# Designing an antibody Fv against a putative Se/S carrier protein

The target is a putative Se/S carrier protein-like domain-containing protein from Oscillospiraceae.

Target sequence: MLEKRKWLLLTFYTTAGVMALERTCTQAGLPGRIVPVPRSITADCGMAWRCEPSLRQQVVPLADPNEVMGIYELEI

Starting Fv, numbered sequentially along each chain: VH: QVQLVQSGAEVKKPGSSVKVSCKASGYTISSRAMHWVRQAPGQGLEWIGYIFLKSGKTEYNQNFKDKATITADESTNTAYMELSSLRSEDTAFYFCARGGTPLAYWGQGTTVTVSS VL: DIQLTQSPSSLSASVGDRVTMSCKSSQSFTGGFDLKYSLAWYQQKPGKAPKLLIYWASYLQSGVPSRFSGSGSGTDFTLTISSLQPEDIATYYCHQGPLKPTFGGGTKLEIK

A model of the two together, with the target as the first chain:
């Protein structure tokens, strides 16, 4: 059973958008994972980049605001 | 290269309806939410609602739930907003705007005038 | 729902002045959502659609002059024009939201 903890999530309109951020973060050595958008945020289909909140100032500037649906800090 | 081109100005009588179109180019309309925003003469911006076709979701401002119906047609890459039971206070400019976190792309606006 | 309150409602300044205007939100978080990352500023000139200036509270939109800047966190946000130009005559709106988007009431900026 996975223990809930706080995550930074950037949600994306398209798979291509989240994969672009994944590539940029991987190249910069910034760990994270592509996950489905939690239903607690929305019933919409979508994907998110999930990473440690401590990486916020490094990850957020790399994201394209036109591809991002929202930025969240959640326990999941 | 993203452009949103809205239909022309409308003059309508009270009690009728109007359907404003917003044709998108430079992207596929289903890939982003499309918002509609009202601005009455001399007034501020007021969010009406959005449609996001990929999820099939629409959301409305509570004040517009019985006034506005937002739809889209992916085959023509066009969003629509229909206003029903028009009254003089529905006289305004109506904008479409493409979502992302910010509303970076806007249509030119459509004037709807309701008068007898 | 999140309410945005802009102040002042109108403002008059001279070319070259530093101009600031305020946007205050009724809350800073809702459903894990940090309002800072949806807070945007728009410029609107009469008869025109709004133009995006600032997104995520402090990021400058491409093609926007560097005299525009945004700041703030929590519930208090500020738009600054470091040296006012004649073409900056407009009404400025703050905006938030993937969660039920809302606009502030606007600040009308005039040149003396």
């Amino acid at each position: 059973m996975l223990e809930k903890r706080k995550w930074l999530l950037l949600t994306f309109y398209t798979t291509a958008g989240v994969m672009a951020l994944e590539r940029t973060c991987t190249q910069a050595g910034l760990p994270g994972r592509i996950v489905p958008v939690p239903r607690s945020i929305t019933a919409d289909c979508g994907m998110a980049w999930r990473c440690e909140p401590s990486l916020r100032q490094q990850v957020v500037p790399l994201a394209d605001p036109n591809e991002v649906m929202g930025i969240y800090e959640l326990e999941i | 290269q993203v452009q949103l081109v809205q239909s022309g100005a409308e003059v309508k009588k009270p009690g009728s309806s109007v359907k404003v179109s917003c044709k998108a180019s430079g992207y596929t309309i289903s890939s982003r939410a499309m918002h509609w925003v009202r601005q009455a003469p001399g007034q501020g911006l007021e969010w009406i609602g959005y449609i996001f076709l990929k999820s099939g979701k629409t959301e409305y401002n509570q004040n517009f739930k019985d006034k506005a119906t937002i739809t889209a047609d992916e085959s023509t890459n066009t969003a629509y907003m229909e206003l029903s039971s028009l009254r003089s206070e529905d006289t305004a400019f109506y904008f479409c705007a493409r979502g992302g976190t910010p509303l970076a792309y806007w249509g030119q606006g459509t004037t709807v005038t309701v008068s007898s | 729902d999140i309410q945005l309150t802009q102040s002042p409602s109108s403002l008059s300044a001279s070319v070259g002045d530093r101009v600031t205007m305020s946007c205050k939100s009724s809350q800073s978080f809702t459903g894990g959502f940090d309002l800072k990352y949806s807070l945007a500023w728009y410029q609107q000139k009469p008869g025109k659609a709004p133009k995006l200036l600032i997104y995520w509270a402090s990021y400058l939109q491409s093609g926007v002059p560097s005299r525009f800047s945004g700041s703030g966190s929590g519930t208090d946000f500020t738009l600054t024009i470091s040296s006012l130009q004649p073409e900056d005559i407009a009404t400025y709106y703050c905006h938030q939201g993937p969660l039920k988007p809302t606009f502030g009431g606007g600040t009308k900026l005039e040149i003396k």

Every structure and every effect on binding described here comes from computation, not from experiment.

## Heavy-chain CDR3 and the light-chain loops

Does a variant with heavy-chain Arg98→His, heavy-chain Tyr105→Arg and light-chain Gly32→Phe bind more or less avidly than the starting design, our template?

Prediction: About equally avidly. The heavy-chain residues only graze target Asn66, and their replacements make no lasting contact. Light-chain Phe32 keeps the glycine's backbone hydrogen bond to target Glu73 and adds packing against Tyr72 and Leu74. Elsewhere, heavy-chain Lys57 gains a salt bridge to target Asp44. The extra contacts bring no net benefit, and the template stays.

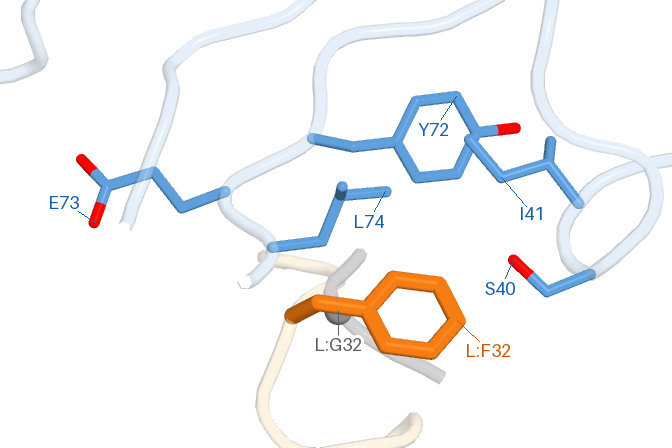
Light-chain Gly32→Phe near target Tyr72, Glu73 and Leu74, with the old residue gray, the new one orange and the target blue. These views use one predicted model apiece and draw its polar contacts as dashes; the discussion ignores those that don't recur across predictions.

Is light-chain Tyr59→Glu bad news for binding?

Prediction: Yes, very bad news. In CDR-L2, Tyr59 rests against Pro61 of a target helix, and with glutamate the complex has no reliable pose. Aromatic rings stack well on proline, so a flexible, charged side chain is probably a poor substitute.

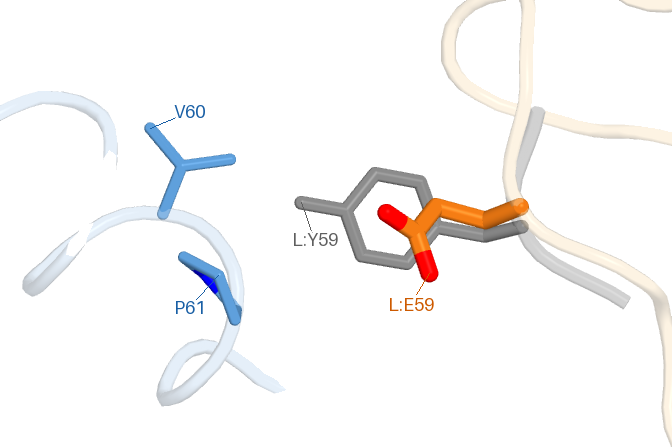
Light-chain Tyr59→Glu beside target Val60 and Pro61.

Should heavy-chain Gly100→Glu with light-chain Tyr59→Gln be considered a downgrade?

Prediction: Yes, a large downgrade. Gly100, in CDR-H3, lightly brushes target Tyr13, Pro65, Asn66 and Val68. The variant puts a charged side chain there and also removes the ring from target Pro61. No dependable pose emerges, and either mutation could be responsible.

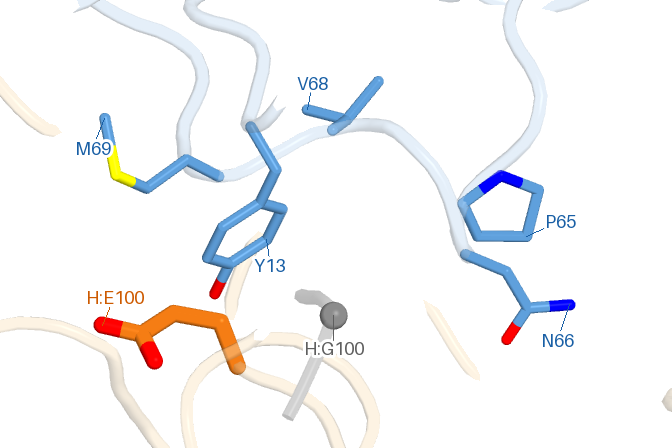
Heavy-chain Gly100→Glu, laid onto the template's pose, with target Tyr13, Pro65, Asn66, Val68 and Met69.

Suppose we introduce heavy-chain Gly99→Ile. What happens to binding?

Prediction: Binding decreases sharply. This CDR-H3 glycine makes only glancing contact with target Tyr13, yet the variant cannot be placed with confidence. A branched side chain may not fit, or the loop may need a backbone shape that glycine adopts more easily.

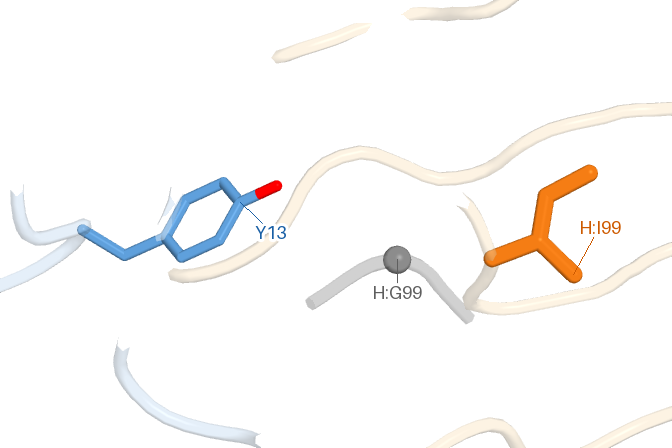
Heavy-chain Gly99→Ile, laid onto the template's pose, near target Tyr13.

What do light-chain Tyr37→Gln and Tyr59→Ile together do to complex formation?

Prediction: Complex formation is strongly disfavored. Tyr37, in CDR-L1, lies against target Arg56, Val60 and Ile71, while Tyr59 covers Pro61. With both rings gone from this helical patch, the pose becomes uncertain, and the two effects cannot be separated. The template remains the starting design.

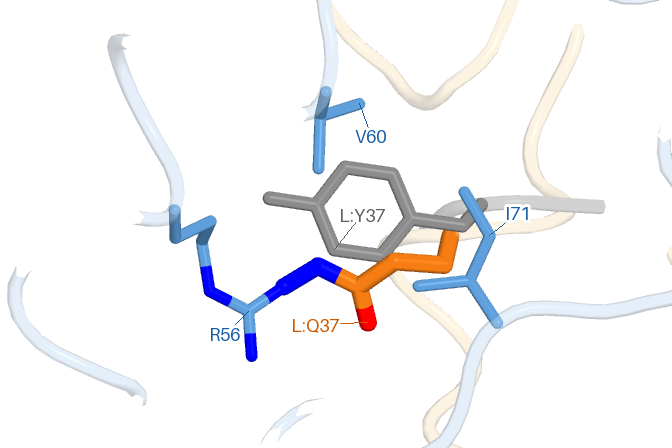
Light-chain Tyr37→Gln with target Arg56, Val60 and Ile71.

What does heavy-chain Gly100→Glu alone do to affinity?

Prediction: It lowers it greatly. This mutation is enough to leave the complex without a convincing pose, even with light-chain Tyr59 intact. The glycine's light contacts probably reflect a close fit between target Tyr13 and the loop around Pro65, with little room for a charged side chain.

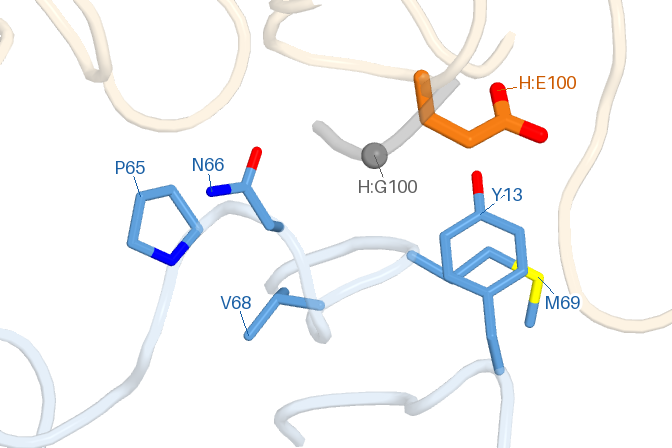
Heavy-chain Gly100→Glu, superimposed on the template's pose, among target Tyr13, Pro65, Asn66, Val68 and Met69.

Does the light-chain Tyr37→Phe variant bind more or less avidly than the template?

Prediction: Less avidly. Phenylalanine lies against target Arg56, Val60 and Ile71 just as tyrosine does, so the contacts do not explain the loss. Only the hydroxyl is missing, which suggests that a polar group is useful beside the arginine.

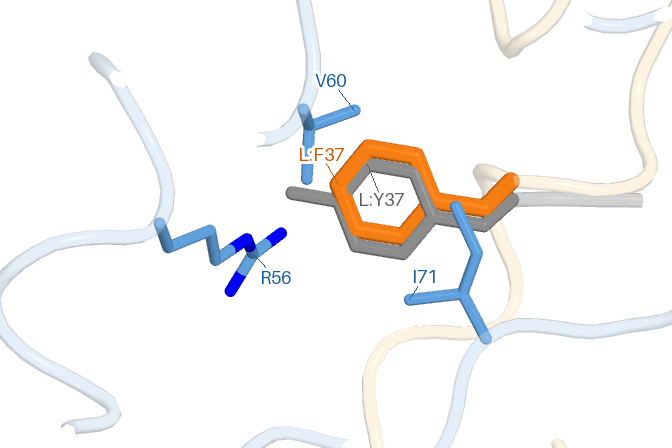
Light-chain Tyr37→Phe beside target Arg56, Val60 and Ile71.

Is combining heavy-chain Gly100→Asp, light-chain Phe33→Thr and light-chain Tyr59→Arg bad news for binding?

Prediction: Yes, severely so. The variant again puts an acid at heavy-chain position 100, and removes the light-chain rings that meet target Tyr72 and Pro61. It has no trustworthy pose. That fits the earlier results at positions 100 and 59, but says little about threonine at 33.

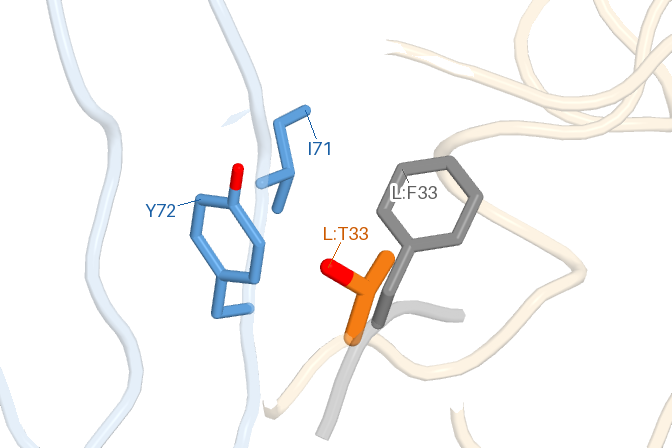
Light-chain Phe33→Thr near target Ile71 and Tyr72.

## Around target Tyr13 and the Met69–Tyr72 strand

Is a variant with heavy-chain Ala33→Ser, heavy-chain Phe52→Lys and light-chain Tyr55→Asn a downgrade?

Prediction: Yes, a steep one. Ala33, in CDR-H1, just reaches target Tyr13, and Phe52, in CDR-H2, presses against it. The framework residue Tyr55 meets target Pro65. Losing aromatic packing at both sites plausibly explains why no reliable pose is found, though no mutation is isolated.

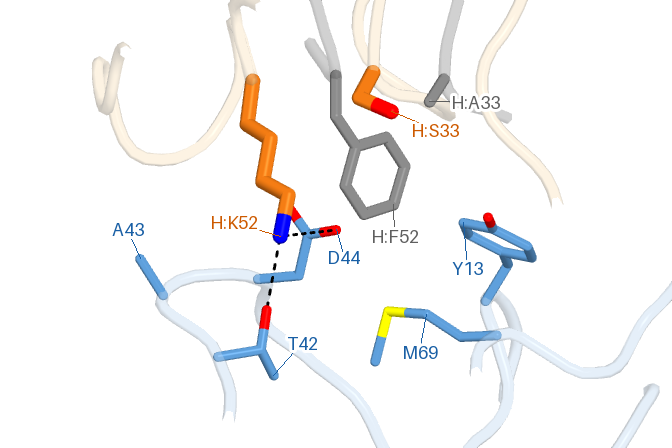
Heavy-chain Phe52→Lys and Ala33→Ser with target Tyr13, Asp44 and Met69.

If we introduce light-chain Gly31→Glu, what happens to binding?

Prediction: Binding stays about where it is. Both residues merely skim target Tyr72 and Leu74, so this CDR-L1 position probably has room to spare. Heavy-chain Gly100 gains a backbone hydrogen bond to target Tyr13 without a net benefit, and the mutation is not kept.

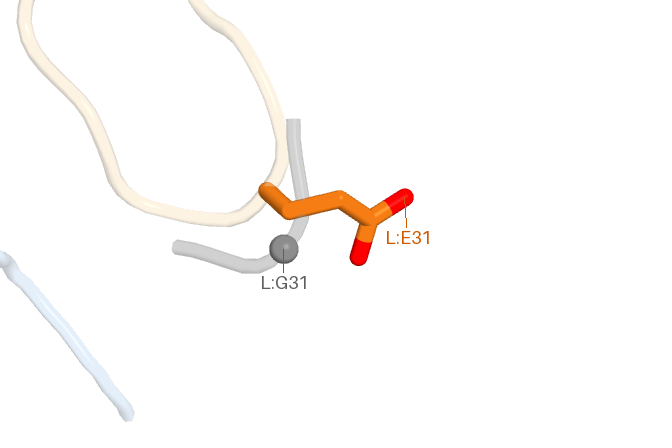
Light-chain Gly31→Glu, with no target residue close enough to be drawn.

How does heavy-chain Ala33→His affect complex formation?

Prediction: Complex formation is favored. Where alanine hardly reaches target Tyr13, histidine hydrogen-bonds to it and packs against both Tyr13 and Met69. Light-chain Phe33 also gains contact with target Gly70. The polar ring seems to fill space that alanine leaves empty. This variant becomes the template.

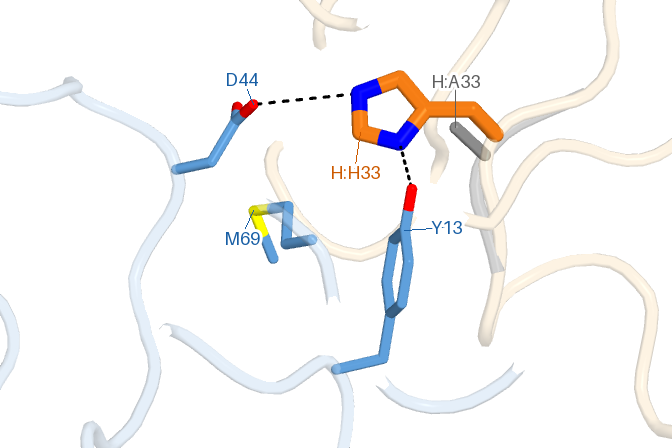
Heavy-chain Ala33→His with target Tyr13, Asp44 and Met69.

What do heavy-chain Ser31→Gly, light-chain Thr30→Asn and light-chain Phe33→Ile do to affinity?

Prediction: They raise it. Heavy-chain position 31 still only brushes target Tyr13, and light-chain position 30 has no stable contact before or after. Light-chain Phe33 spans target Gly70, Ile71 and Tyr72, whereas isoleucine keeps only Tyr72.

Elsewhere, heavy-chain Gly100 gains its backbone hydrogen bond to target Tyr13, while light-chain Tyr37 loses its packing and a hydrogen bond with target Arg56. These shifts do not clearly explain the gain, and no single mutation can take the credit. All three enter the template.

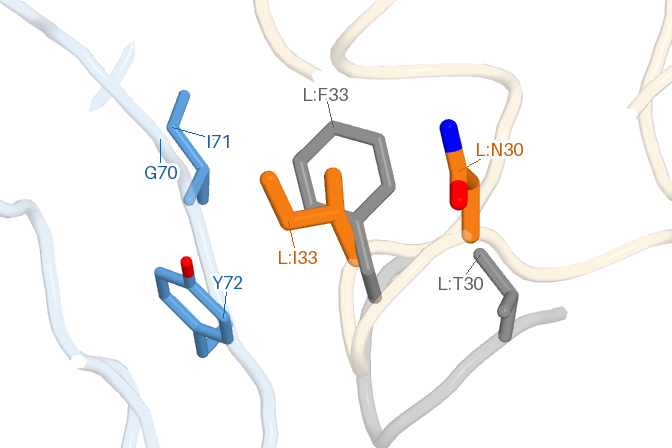
Light-chain Phe33→Ile and Thr30→Asn, with target Gly70, Ile71 and Tyr72.

Does a variant with heavy-chain Thr101→Ile and light-chain Pro98→Thr bind more or less avidly?

Prediction: Far less avidly. Thr101, in CDR-H3, makes backbone-to-backbone hydrogen bonds with target Pro65 and Val68, and its side chain also bonds to the Val68 backbone. Isoleucine loses these and lies against target Met69 and Gly70 instead. In CDR-L3, Thr98 gives up the proline's faint contact with target Tyr13 and Met69.

Heavy-chain Pro102 also comes away from target Pro65, and light-chain Trp56 from Ala63. The lost hydrogen bonds are the likeliest cause, although the light-chain mutation may contribute. Neither is kept.

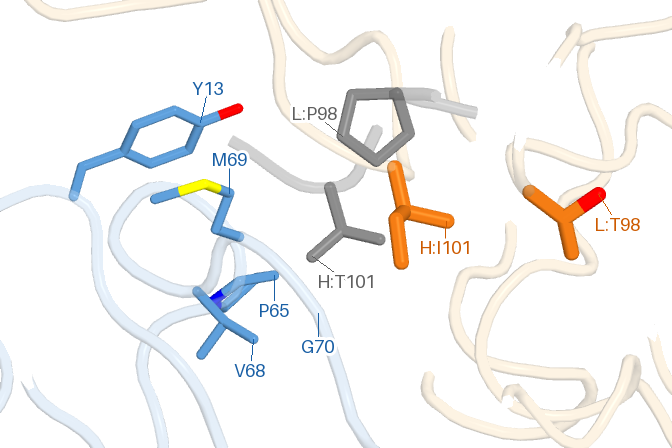
Heavy-chain Thr101→Ile and light-chain Pro98→Thr with target Tyr13, Pro65, Val68, Met69 and Gly70.

## CDR1 and CDR2 of both chains

Is heavy-chain Lys54→Ser with light-chain Tyr37→Asp bad news for binding?

Prediction: No, it is good news. Heavy-chain position 54, in CDR-H2, holds no steady contact either way. In this template, light-chain Tyr37 packs only against target Ile71. Aspartate keeps that contact and adds a salt bridge to target Arg56.

Charge pairing is the likely benefit, and it fits the earlier hint from phenylalanine that this position favors a polar group. The serine's share is unknown, and both mutations join the template.

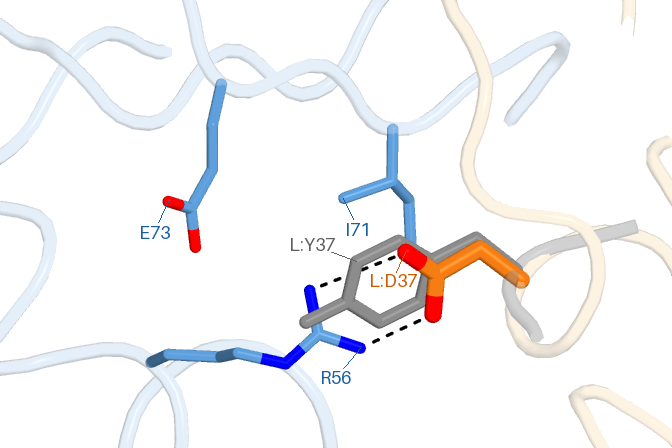
Light-chain Tyr37→Asp with target Arg56, Ile71 and Glu73.

Should light-chain Ile33→Tyr with Tyr59→Met be considered a downgrade?

Prediction: Yes, a downgrade. Tyrosine at 33 meets target Tyr72 just as isoleucine does. Tyr59 now covers target Val60 and Pro61, but methionine retains only Pro61. Around target Tyr13, heavy-chain His33 regains a hydrogen bond that the template lacks, while Gly100 loses its own. Reduced packing on the helix may explain the decline, though either mutation could contribute. The template stands.

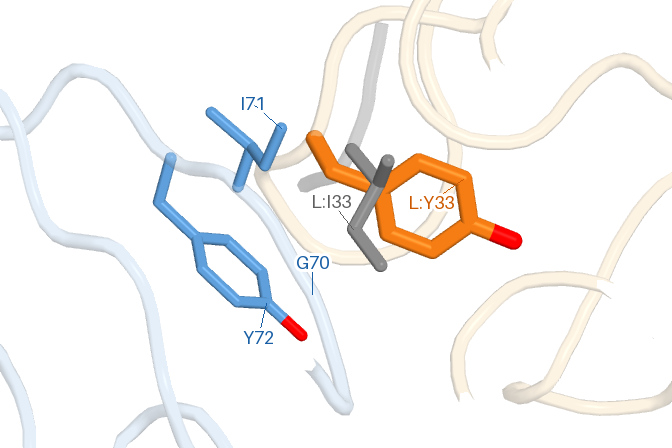
Light-chain Ile33→Tyr near target Gly70, Ile71 and Tyr72.

Suppose we introduce heavy-chain His33→Pro and light-chain Lys36→Glu. What happens to binding?

Prediction: Binding decreases steeply. Lys36, in CDR-L1, sits near the similarly charged target Arg56, so reversing its charge looks sensible, but glutamate forms no lasting contact. Heavy-chain Pro33 still packs against target Tyr13, while Gly100 loses its hydrogen bond to that residue. Proline may distort the backbone around Tyr13's binding site, although its effect is not isolated. Both mutations are dropped.

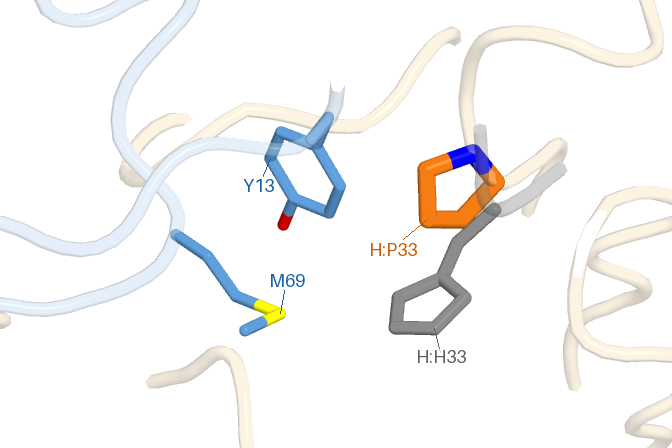
Heavy-chain His33→Pro with target Tyr13 and Met69.

## The whole interface

The best design carries heavy-chain Ser31→Gly, Ala33→His and Lys54→Ser, with light-chain Thr30→Asn, Phe33→Ile and Tyr37→Asp. It is predicted to bind far better than the starting design, and its interface is modelled with confidence.

Its sequence: VH: QVQLVQSGAEVKKPGSSVKVSCKASGYTISGRHMHWVRQAPGQGLEWIGYIFLSSGKTEYNQNFKDKATITADESTNTAYMELSSLRSEDTAFYFCARGGTPLAYWGQGTTVTVSS VL: DIQLTQSPSSLSASVGDRVTMSCKSSQSFNGGIDLKDSLAWYQQKPGKAPKLLIYWASYLQSGVPSRFSGSGSGTDFTLTISSLQPEDIATYYCHQGPLKPTFGGGTKLEIK

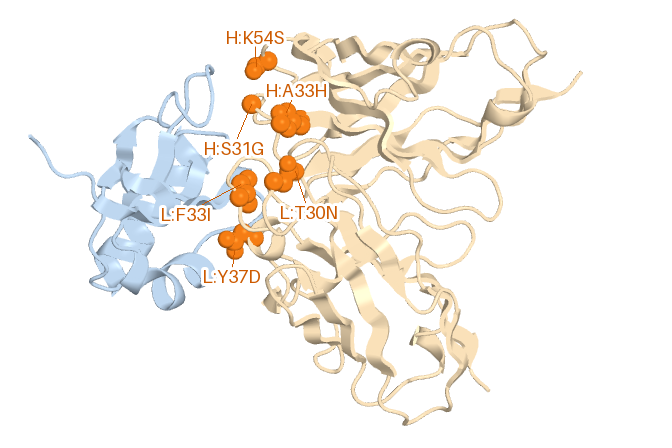
The whole final complex, with the target pale blue, the binder pale orange and the side chains that differ from the start as orange spheres.

What, then, does this target want from a binder?

Around target Tyr13, the predictions favor histidine at heavy-chain 33, with heavy-chain Phe52 and Arg32 packed alongside. Heavy-chain Arg32 and Lys57 also supply positive charges for target Glu67 and Asp44, though neither is varied here.

Along the target loop from Pro65 to Val68, they favor an unchanged CDR-H3: glycines at heavy-chain 99 and 100, the hydrogen-bonding Thr101, and Pro102 against target Pro65.

On the target's helix and the adjoining loop and strand, they favor keeping light-chain Tyr55, Trp56 and Tyr59 as aromatic packing surfaces. The best design adds an acid at light-chain 37 for target Arg56, and has isoleucine at light-chain 33 against target Tyr72.

The predictions argue against bulk or charge at the CDR-H3 glycines, a purely hydrophobic ring at light-chain 37, and replacing light-chain Tyr59. Less certainly, because other mutations accompany them, they argue against proline at heavy-chain 33 and isoleucine at heavy-chain 101.